Reading a Lysine-Rich Helix-Turn-Helix Surface, One Round at a Time

The surface covered by this binder is a shallow, mostly positive patch: lysines and arginines surround a few small or greasy spots, with helices on one side and strands on the other. It belongs to a helix-turn-helix domain protein from Campylobacterales, and the binder is a 78-residue helical minibinder.

Target sequence: METFSKRWLSPNELEAEYGFSKSAQAKMRMSVSKCKIPFCKINSKYIRYDRAEIDQWIEKHKIVGSEL
Starting binder sequence: PSAKELLKEAFRIIKEKAENGNPAAQKIYKDVLETRDAIMAGNLEFASDLASSLWDDVEESGDKDLIKALEIIIDYVN

Structure prediction before any mutation:
């Protein structure tokens, strides 16, 4: 498997690479989540994540030092 | 059979597959139990999202009984 070019991640791949369990992912996908993770759902069965959108979503939650 | 009876049978099948050594069933079983608990608590949105996240493992397994069982669960919560 190519390790650097995979754009569309499955829930297993998001867990393996980013450390979010399937349960945590499901909580973040819920409509009431305050930090809703971007995802695609196809046919009520396939959940896919765009790597670039995941990276951007993580960046939105970065907490930076206030003393700069 | 009622939708609830089909659902109960679907969970029983997955449990049996895990107990009998099916690797996909064993891998997903904790999340299957969390899905069942969510359904019992009425949290169908969470149950739907969690159940759908298990689809890749079940489909890849090629086990027709396991596939049908997860489809019943997904259909129940959608």

On the target, the patch draws on helix residues from Pro11 to Arg29, the loop around Met30 and Ser31, and strand residues Lys41 to Arg48. The binder meets it chiefly with its third helix. There, Phe46 and Leu50 lie against the target's Ala26, Trp55 covers the target's Lys45 and Tyr46, and acids such as Asp49, Asp56 and Asp57 face target lysines and arginines.

Everything below, structures and outcomes alike, comes from a prediction model; no experiment has tested it. Each round changes the reference, meaning the best design so far, and a substitution is carried forward only if the new design scores above it.

1. What happens when K8I + D57N changes one residue away from the target and one on it? Binder Lys8, on helix 1, has no steady target contact, while Asp57, on helix 3, hydrogen-bonds to the target's Asn12 and forms a salt bridge with its Lys22. The pair scores below the reference, which stays. Ile8 still touches nothing, and Asn57 keeps the Asn12 hydrogen bond but, being neutral, loses the salt bridge. Whether that loss causes the drop is unsettled, since two residues changed.

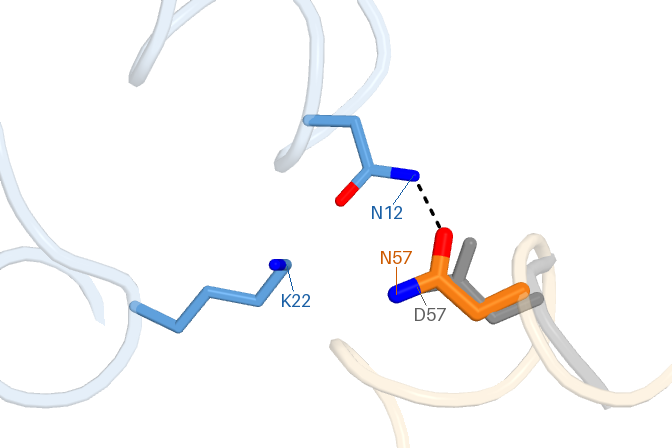
Close-up of D57N near the target's Asn12 and Lys22, with the old side chain in gray, the new one in orange and target residues in blue. Each close-up shows one of several predicted models, with close polar atoms joined by dashes; only those that persist from model to model count as bonds in the text.

2. Can the binder do without two charges, in K27A + D56W? Lys27, on helix 2, sits near the target's Lys22, a like charge, whereas Asp56, on helix 3, forms a salt bridge with the target's Arg48. This is a far poorer predicted binder, and the reference stays. The model finds no reliable placement for it, so there are no new contacts to read. One plausible factor is that tryptophan has no negative charge to offer Arg48.

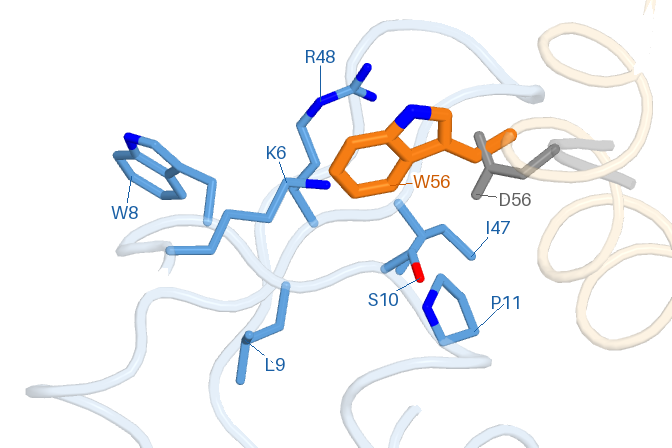
Close-up of D56W with the target's Lys6, Trp8, Leu9, Ser10, Pro11, Ile47 and Arg48.

3. Would greasier side chains help, as in K27L + S52F? Lys27 is again the residue near the target's Lys22. Ser52, on helix 3, hydrogen-bonds to the target's Lys41 and to the backbone of Ser44, and rests on Lys45 and Ile47. The result is a predicted loss, so the reference is unchanged. Leu27 makes only slight contact with Asn12 and Lys22, while Phe52 lies on Lys41 and Lys45 without either hydrogen bond. Binder Asp31 gains a salt bridge with Lys22, but Asp49 and Glu71 lose theirs with Lys41 and Lys45. Phenylalanine's side chain cannot hydrogen-bond as serine's does, which may be part of the cost.

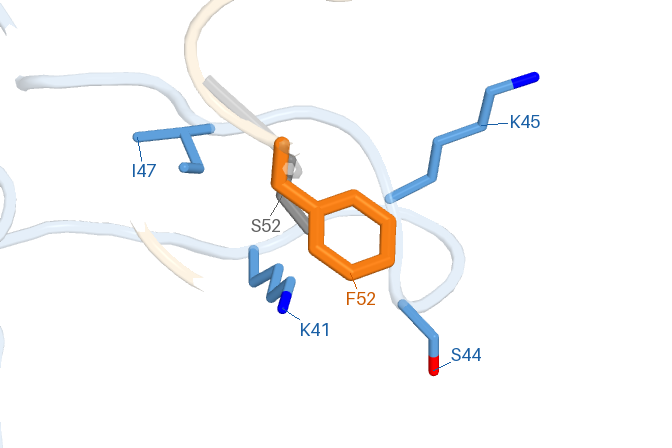
Close-up of S52F with the target's Lys41, Ser44, Lys45 and Ile47.

4. Do residues facing away from the target matter, as tested by K8I + N22M? Neither Lys8, on helix 1, nor Asn22, in a loop, has a steady target contact. The design scores level with the reference, which is kept. Ile8 and Met22 touch nothing on the target either, in keeping with the flat result.

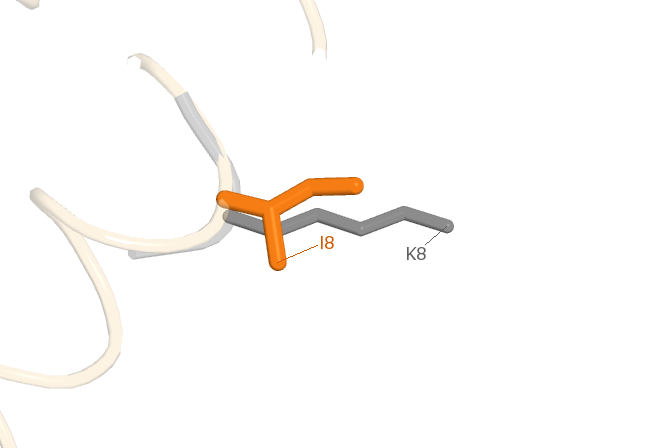
Close-up of K8I, with no target residue near enough to be drawn.

5. How much does trimming cost, in E45D + S53G? Both residues are on helix 3: Glu45 rests on the target's Met30 and hydrogen-bonds to Ser31, both side chain and backbone, and Ser53 sits against Pro11. The trimmed version scores below the reference and is dropped. Asp45 has no steady contact left, and Gly53 only grazes Pro11, Lys22 and Ile47. Aspartate keeps the charge but is shorter than glutamate, so lost reach is a likely contributor.

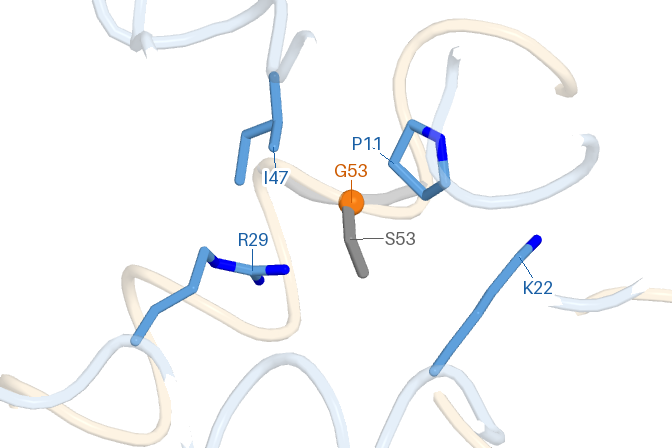
Close-up of S53G with the target's Pro11, Lys22, Arg29 and Ile47.

6. What does K8I do alone? Lys8 starts with no steady target contact. On its own, the substitution leaves the prediction about where it was, and it is not carried forward. Ile8 makes no contact either, so this spot appears indifferent to the swap.

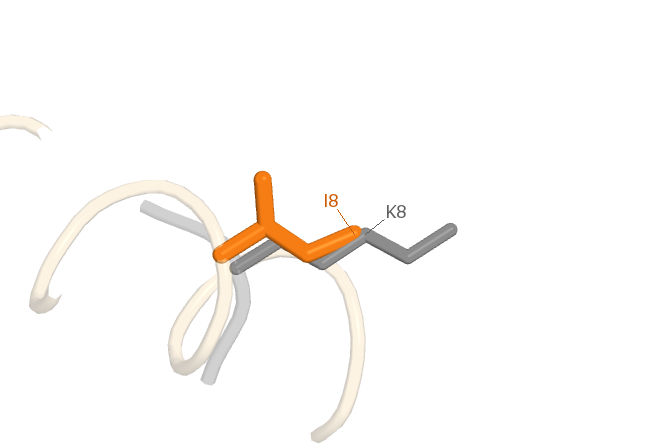
Close-up of K8I tested singly, with no target residue near enough to be drawn.

7. Can polar groups replace the large aromatics, in F46E + W55H? Phe46 covers the target's Ala26, Lys27 and Met30; Trp55 lies on Lys45 and Tyr46 and hydrogen-bonds to Tyr46. The double change is a poorer predicted binder, and the reference holds. Glu46 keeps only Met30, and His55 keeps its packing but not the hydrogen bond. Binder Leu50 also loses Lys22, and Ser52 loses its hydrogen bond to Lys41. A charged glutamate probably suits the greasy contact with Ala26 and Met30 less well than phenylalanine does.

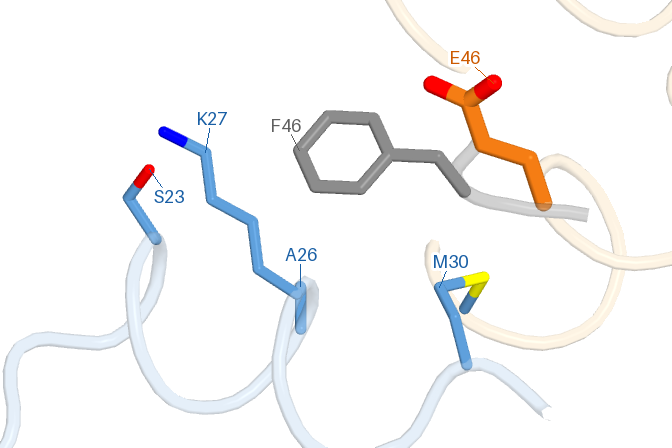
Close-up of F46E with the target's Ser23, Ala26, Lys27 and Met30.

8. Is bulk a fair trade for charge, in D49Y + W55L? Asp49 packs on the target's Ala26 and Arg29, hydrogen-bonds to Arg29 through its own backbone, and forms a salt bridge with Lys41. Trp55 has the contacts described above. Against the reference, which remains in place, there is a predicted loss. Tyr49 spreads over Ala26, Arg29, Met30 and Phe39 and keeps the backbone hydrogen bond; Leu55 still packs on Lys45 and Tyr46. Neutral tyrosine cannot replace the salt bridge with Lys41, a reasonable suspect for some of the loss.

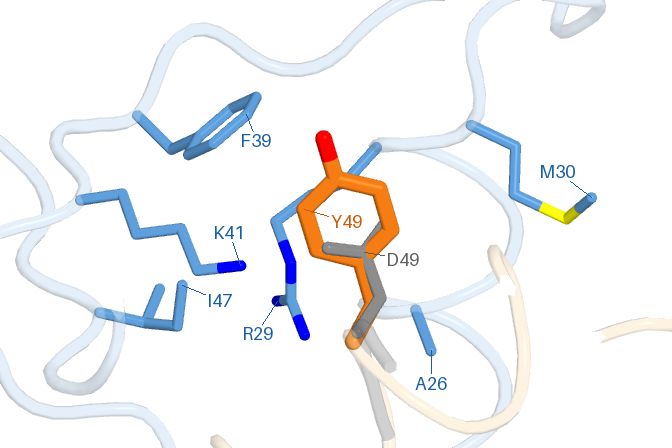
Close-up of D49Y with the target's Ala26, Arg29, Met30, Phe39, Lys41 and Ile47.

9. What if both neighbors of the target's Lys45 change, in W55Y + E71I? Trp55 packs on Lys45 and Tyr46 and hydrogen-bonds to Tyr46, while Glu71, on helix 4, packs on Lys45 and forms a salt bridge with it. The reference survives, as this version scores below it. Tyr55 and Ile71 both keep their packing, but the Tyr46 hydrogen bond and the Lys45 salt bridge are gone. Isoleucine carries no charge to pair with lysine, which may contribute.

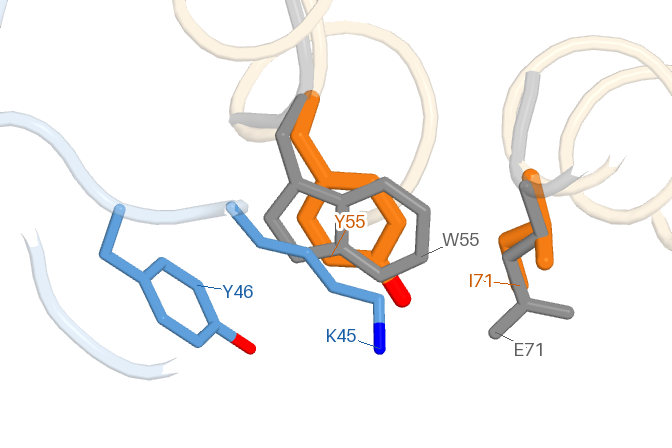
Close-up of W55Y and E71I with the target's Lys45 and Tyr46.

10. Does D57N behave differently beside another partner, in D57N + V77A? Asp57 bonds to the target's Asn12 and Lys22, as in round 1; Val77, on helix 4, has no steady target contact. This pair is a better predicted binder and becomes the new reference. Asn57 keeps the Asn12 hydrogen bond without the salt bridge, and Ala77 touches nothing. Binder Asp31 now packs on Lys22, though Ser48 loses its hydrogen bond to Lys41 and Ser52 its contact with Ile47. These contacts do not explain the gain, nor say which substitution earns it.

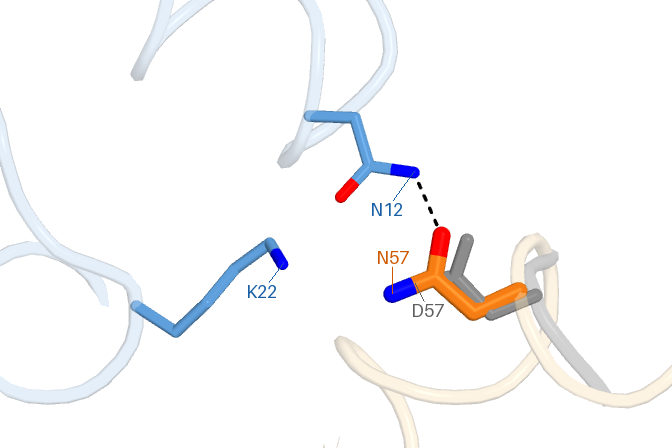
Close-up of D57N, from the round with V77A, with the target's Asn12 and Lys22.

11. How tolerant is the greasy center, in F46Y + L50K? Phe46 covers the target's Ala26, Lys27 and Met30, and Leu50 packs on Lys22 and Ala26. The prediction falls far below the reference, which stays. Tyr46 retains only Met30, and Lys50 scarcely meets Ala26. Some contacts appear elsewhere, but Glu34 loses its hydrogen bond to Ser23 and Asp49 its backbone hydrogen bond to Arg29. Putting a positive lysine where leucine met Lys22 is probably unfavorable.

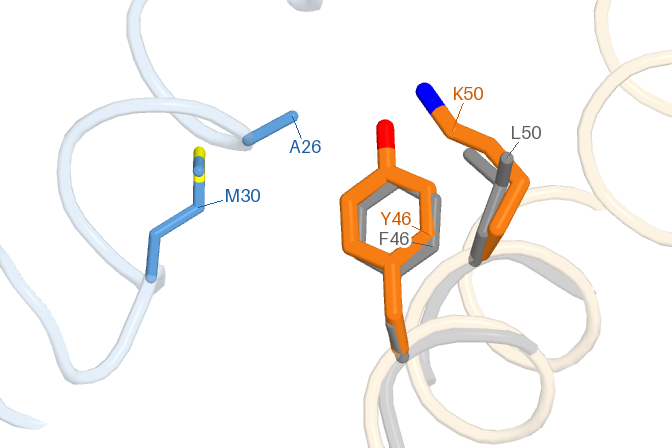
Close-up of F46Y and L50K with the target's Ala26 and Met30, the old binder laid onto the new pose.

12. Are more polar contacts better, in S53Q + I74H? Ser53 packs on the target's Pro11, and Ile74, on helix 4, lightly touches Ser44 and Lys45. This is a much poorer predicted binder, so the reference is kept. Yet Gln53 packs on Pro11 and Lys22 and hydrogen-bonds to Arg29 and the backbone of Lys22, while His74 packs on Lys45 and hydrogen-bonds to the backbone of Ser44. Elsewhere, Leu50 and Asp31 lose Lys22, and Asp49 loses its backbone hydrogen bond. The contacts leave the size of the drop unexplained; adding bonds does not guarantee a better prediction.

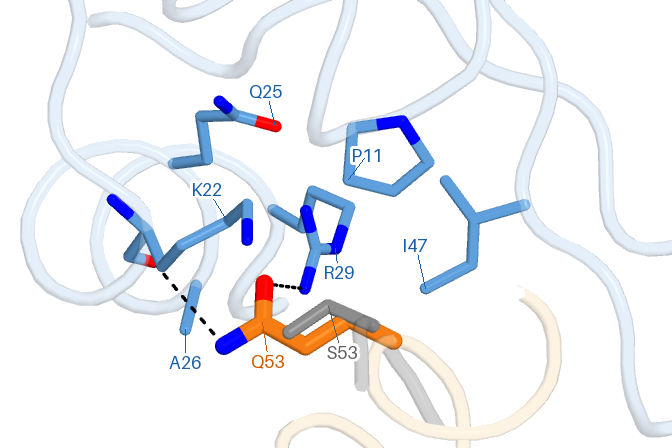
Close-up of S53Q with the target's Pro11, Lys22, Gln25, Ala26, Arg29 and Ile47.

13. Could F46E + D49Y work as a pair? Phe46 covers the target's Ala26, Lys27 and Met30. In this reference, Asp49 packs on Arg29 and Met30, with a salt bridge and a backbone hydrogen bond to Arg29. The combination scores far below, and the reference does not move. Glu46 forms a salt bridge with the target's Lys27 but packs only on Met30; Tyr49 covers Ala26, Arg29, Met30 and Phe39 and keeps the backbone hydrogen bond. The new salt bridge evidently does not make up for what is lost, possibly the greasy contact at 46 and the negative charge at 49.

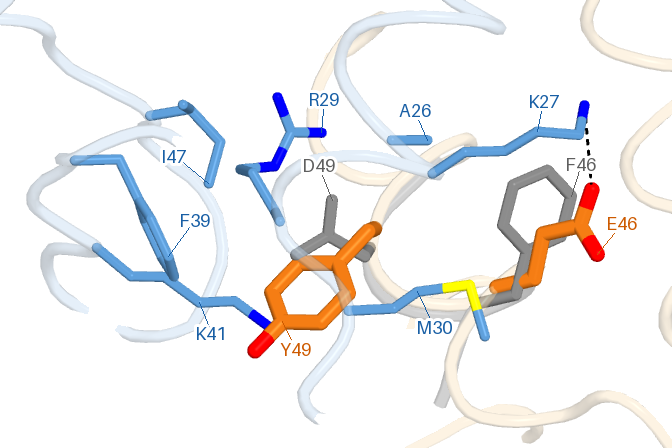
Close-up of F46E and D49Y with the target's Ala26, Lys27, Arg29, Met30, Phe39, Lys41 and Ile47.

14. Can substitutions that never touch the target matter, as in V32I + V58A? Val32, on helix 2, and Val58, on helix 3, have no steady target contact. Here comes a predicted gain, and the pair enters the reference. Ile32 and Ala58 make no target contact either, so the interface does not explain the improvement. An effect inside the binder is possible but not shown, and the two cannot be separated.

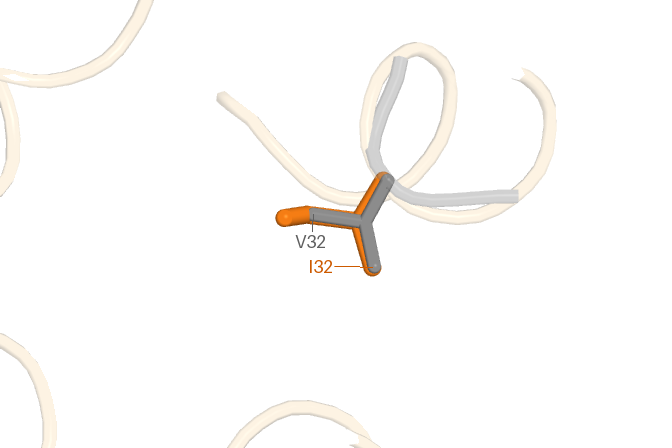
Close-up of V32I, with no target residue near enough to be drawn.

15. What if polar and greasy trade places, in L50Q + N57V? Leu50 packs on the target's Lys22 and Ala26, and Asn57 hydrogen-bonds to Asn12. The outcome is a large predicted loss; the reference stands. No dependable placement emerges, so new contacts cannot be described. Valine's side chain cannot hydrogen-bond to Asn12, and polar glutamine is a weaker match for Ala26 than leucine; either could contribute.

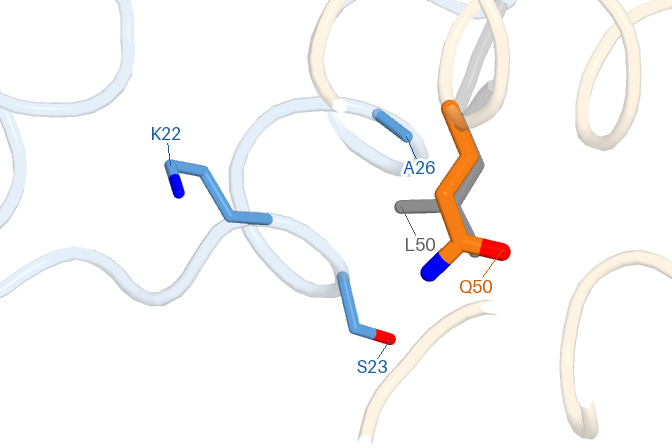
Close-up of L50Q with the target's Lys22, Ser23 and Ala26, the variant laid onto the earlier design's pose.

16. Does restoring the acid at 57 offset a change at 55, in W55M + N57D? Trp55 packs on the target's Lys45 and Tyr46 and hydrogen-bonds to Tyr46; Asn57 hydrogen-bonds to Asn12. The two designs score about alike, so the reference is retained. Met55 keeps the packing without the hydrogen bond, and Asp57 keeps Asn12 while adding a salt bridge with Lys22. Methionine is large and greasy too, which may help it stand in for tryptophan.

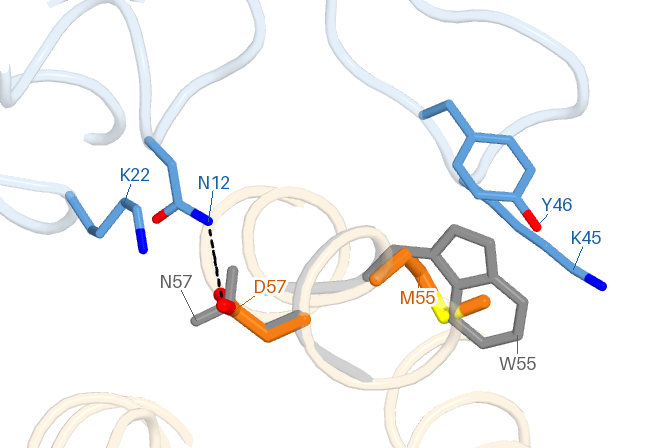
Close-up of W55M and N57D with the target's Asn12, Lys22, Lys45 and Tyr46.

17. And N57D by itself? Asn57 holds the target's Asn12 by a hydrogen bond. The prediction barely shifts, and the substitution is not adopted. Asp57 keeps that bond and regains the salt bridge with Lys22, so this extra charge pairing brings no visible benefit here. Both residues can hydrogen-bond to Asn12, which may be why either serves.

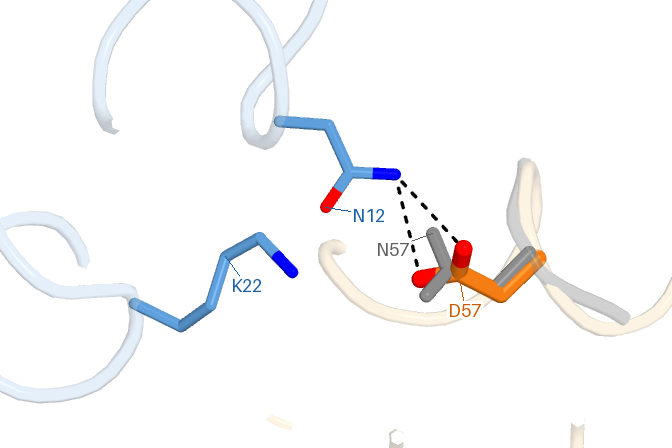
Close-up of N57D tested singly, with the target's Asn12 and Lys22.

18. Does a longer acid suit position 49, in D49E? Asp49 packs on the target's Arg29 and Met30, forms salt bridges with Arg29 and Lys41, and hydrogen-bonds to Arg29 through its backbone. The new version scores above the reference and replaces it. Glu49 keeps both salt bridges and the backbone hydrogen bond, and packs on Ala26 and Arg29. Binder Ser53 also gains a hydrogen bond to Arg29 and packing on Lys22, and Ile74 packs on Lys45, while Ser52 gives up Lys45. Glutamate keeps the charge and adds length, a plausible reason for the gain.

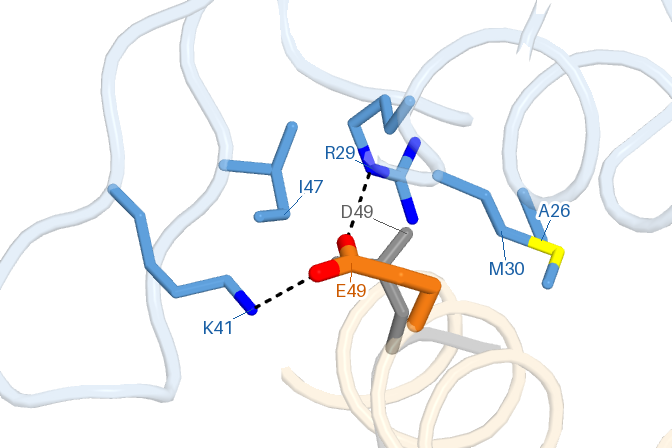
Close-up of D49E with the target's Ala26, Arg29, Met30, Lys41 and Ile47.

The best design overall is the one from round 18. It differs from the start by V32I + D49E + D57N + V58A + V77A and is predicted to be a far better binder.

Final binder sequence: PSAKELLKEAFRIIKEKAENGNPAAQKIYKDILETRDAIMAGNLEFASELASSLWDNAEESGDKDLIKALEIIIDYAN

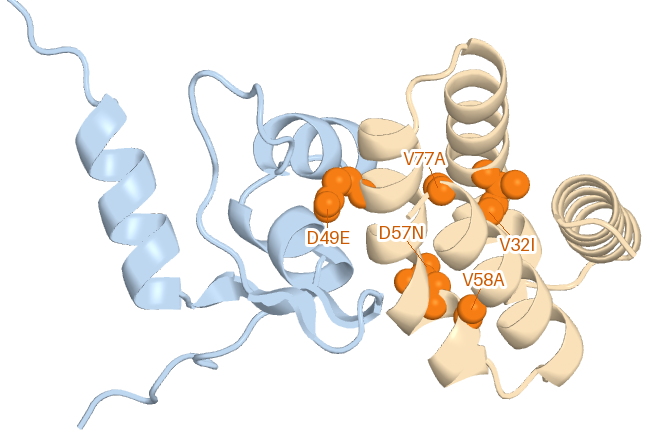
The whole final complex, with the target in pale blue, the binder in pale orange and the side chains that differ from the start as orange spheres.

What does this target want from a binder? The predictions favor a third helix that sets greasy side chains among well-placed acids. Position 46 favors phenylalanine over the target's Ala26 and Met30, and position 50 favors leucine against Lys22 and Ala26; every polar or charged replacement there falls short, though always alongside a second change. Position 49 favors an acid facing Arg29 and Lys41, with glutamate ahead of aspartate in a clean single test. Position 55 favors a large side chain over Lys45 and Tyr46; tryptophan is the safe choice, though methionine holds level in a pair.

Position 57 needs a partner for Asn12, and asparagine and aspartate do about equally well in the later reference. Less certain, because each was tested only in pairs, is the case for keeping Glu45 by Ser31, Ser52 by Ser44, Ser53 by Pro11, Asp56 by Arg48 and Glu71 by Lys45.

What to avoid is a lysine at 50, a loss of acid at 49, and the assumption that every added hydrogen bond or salt bridge helps. Residues that never touch the target deserve attention too: some swaps there change nothing, while others accompany gains that the contacts cannot explain.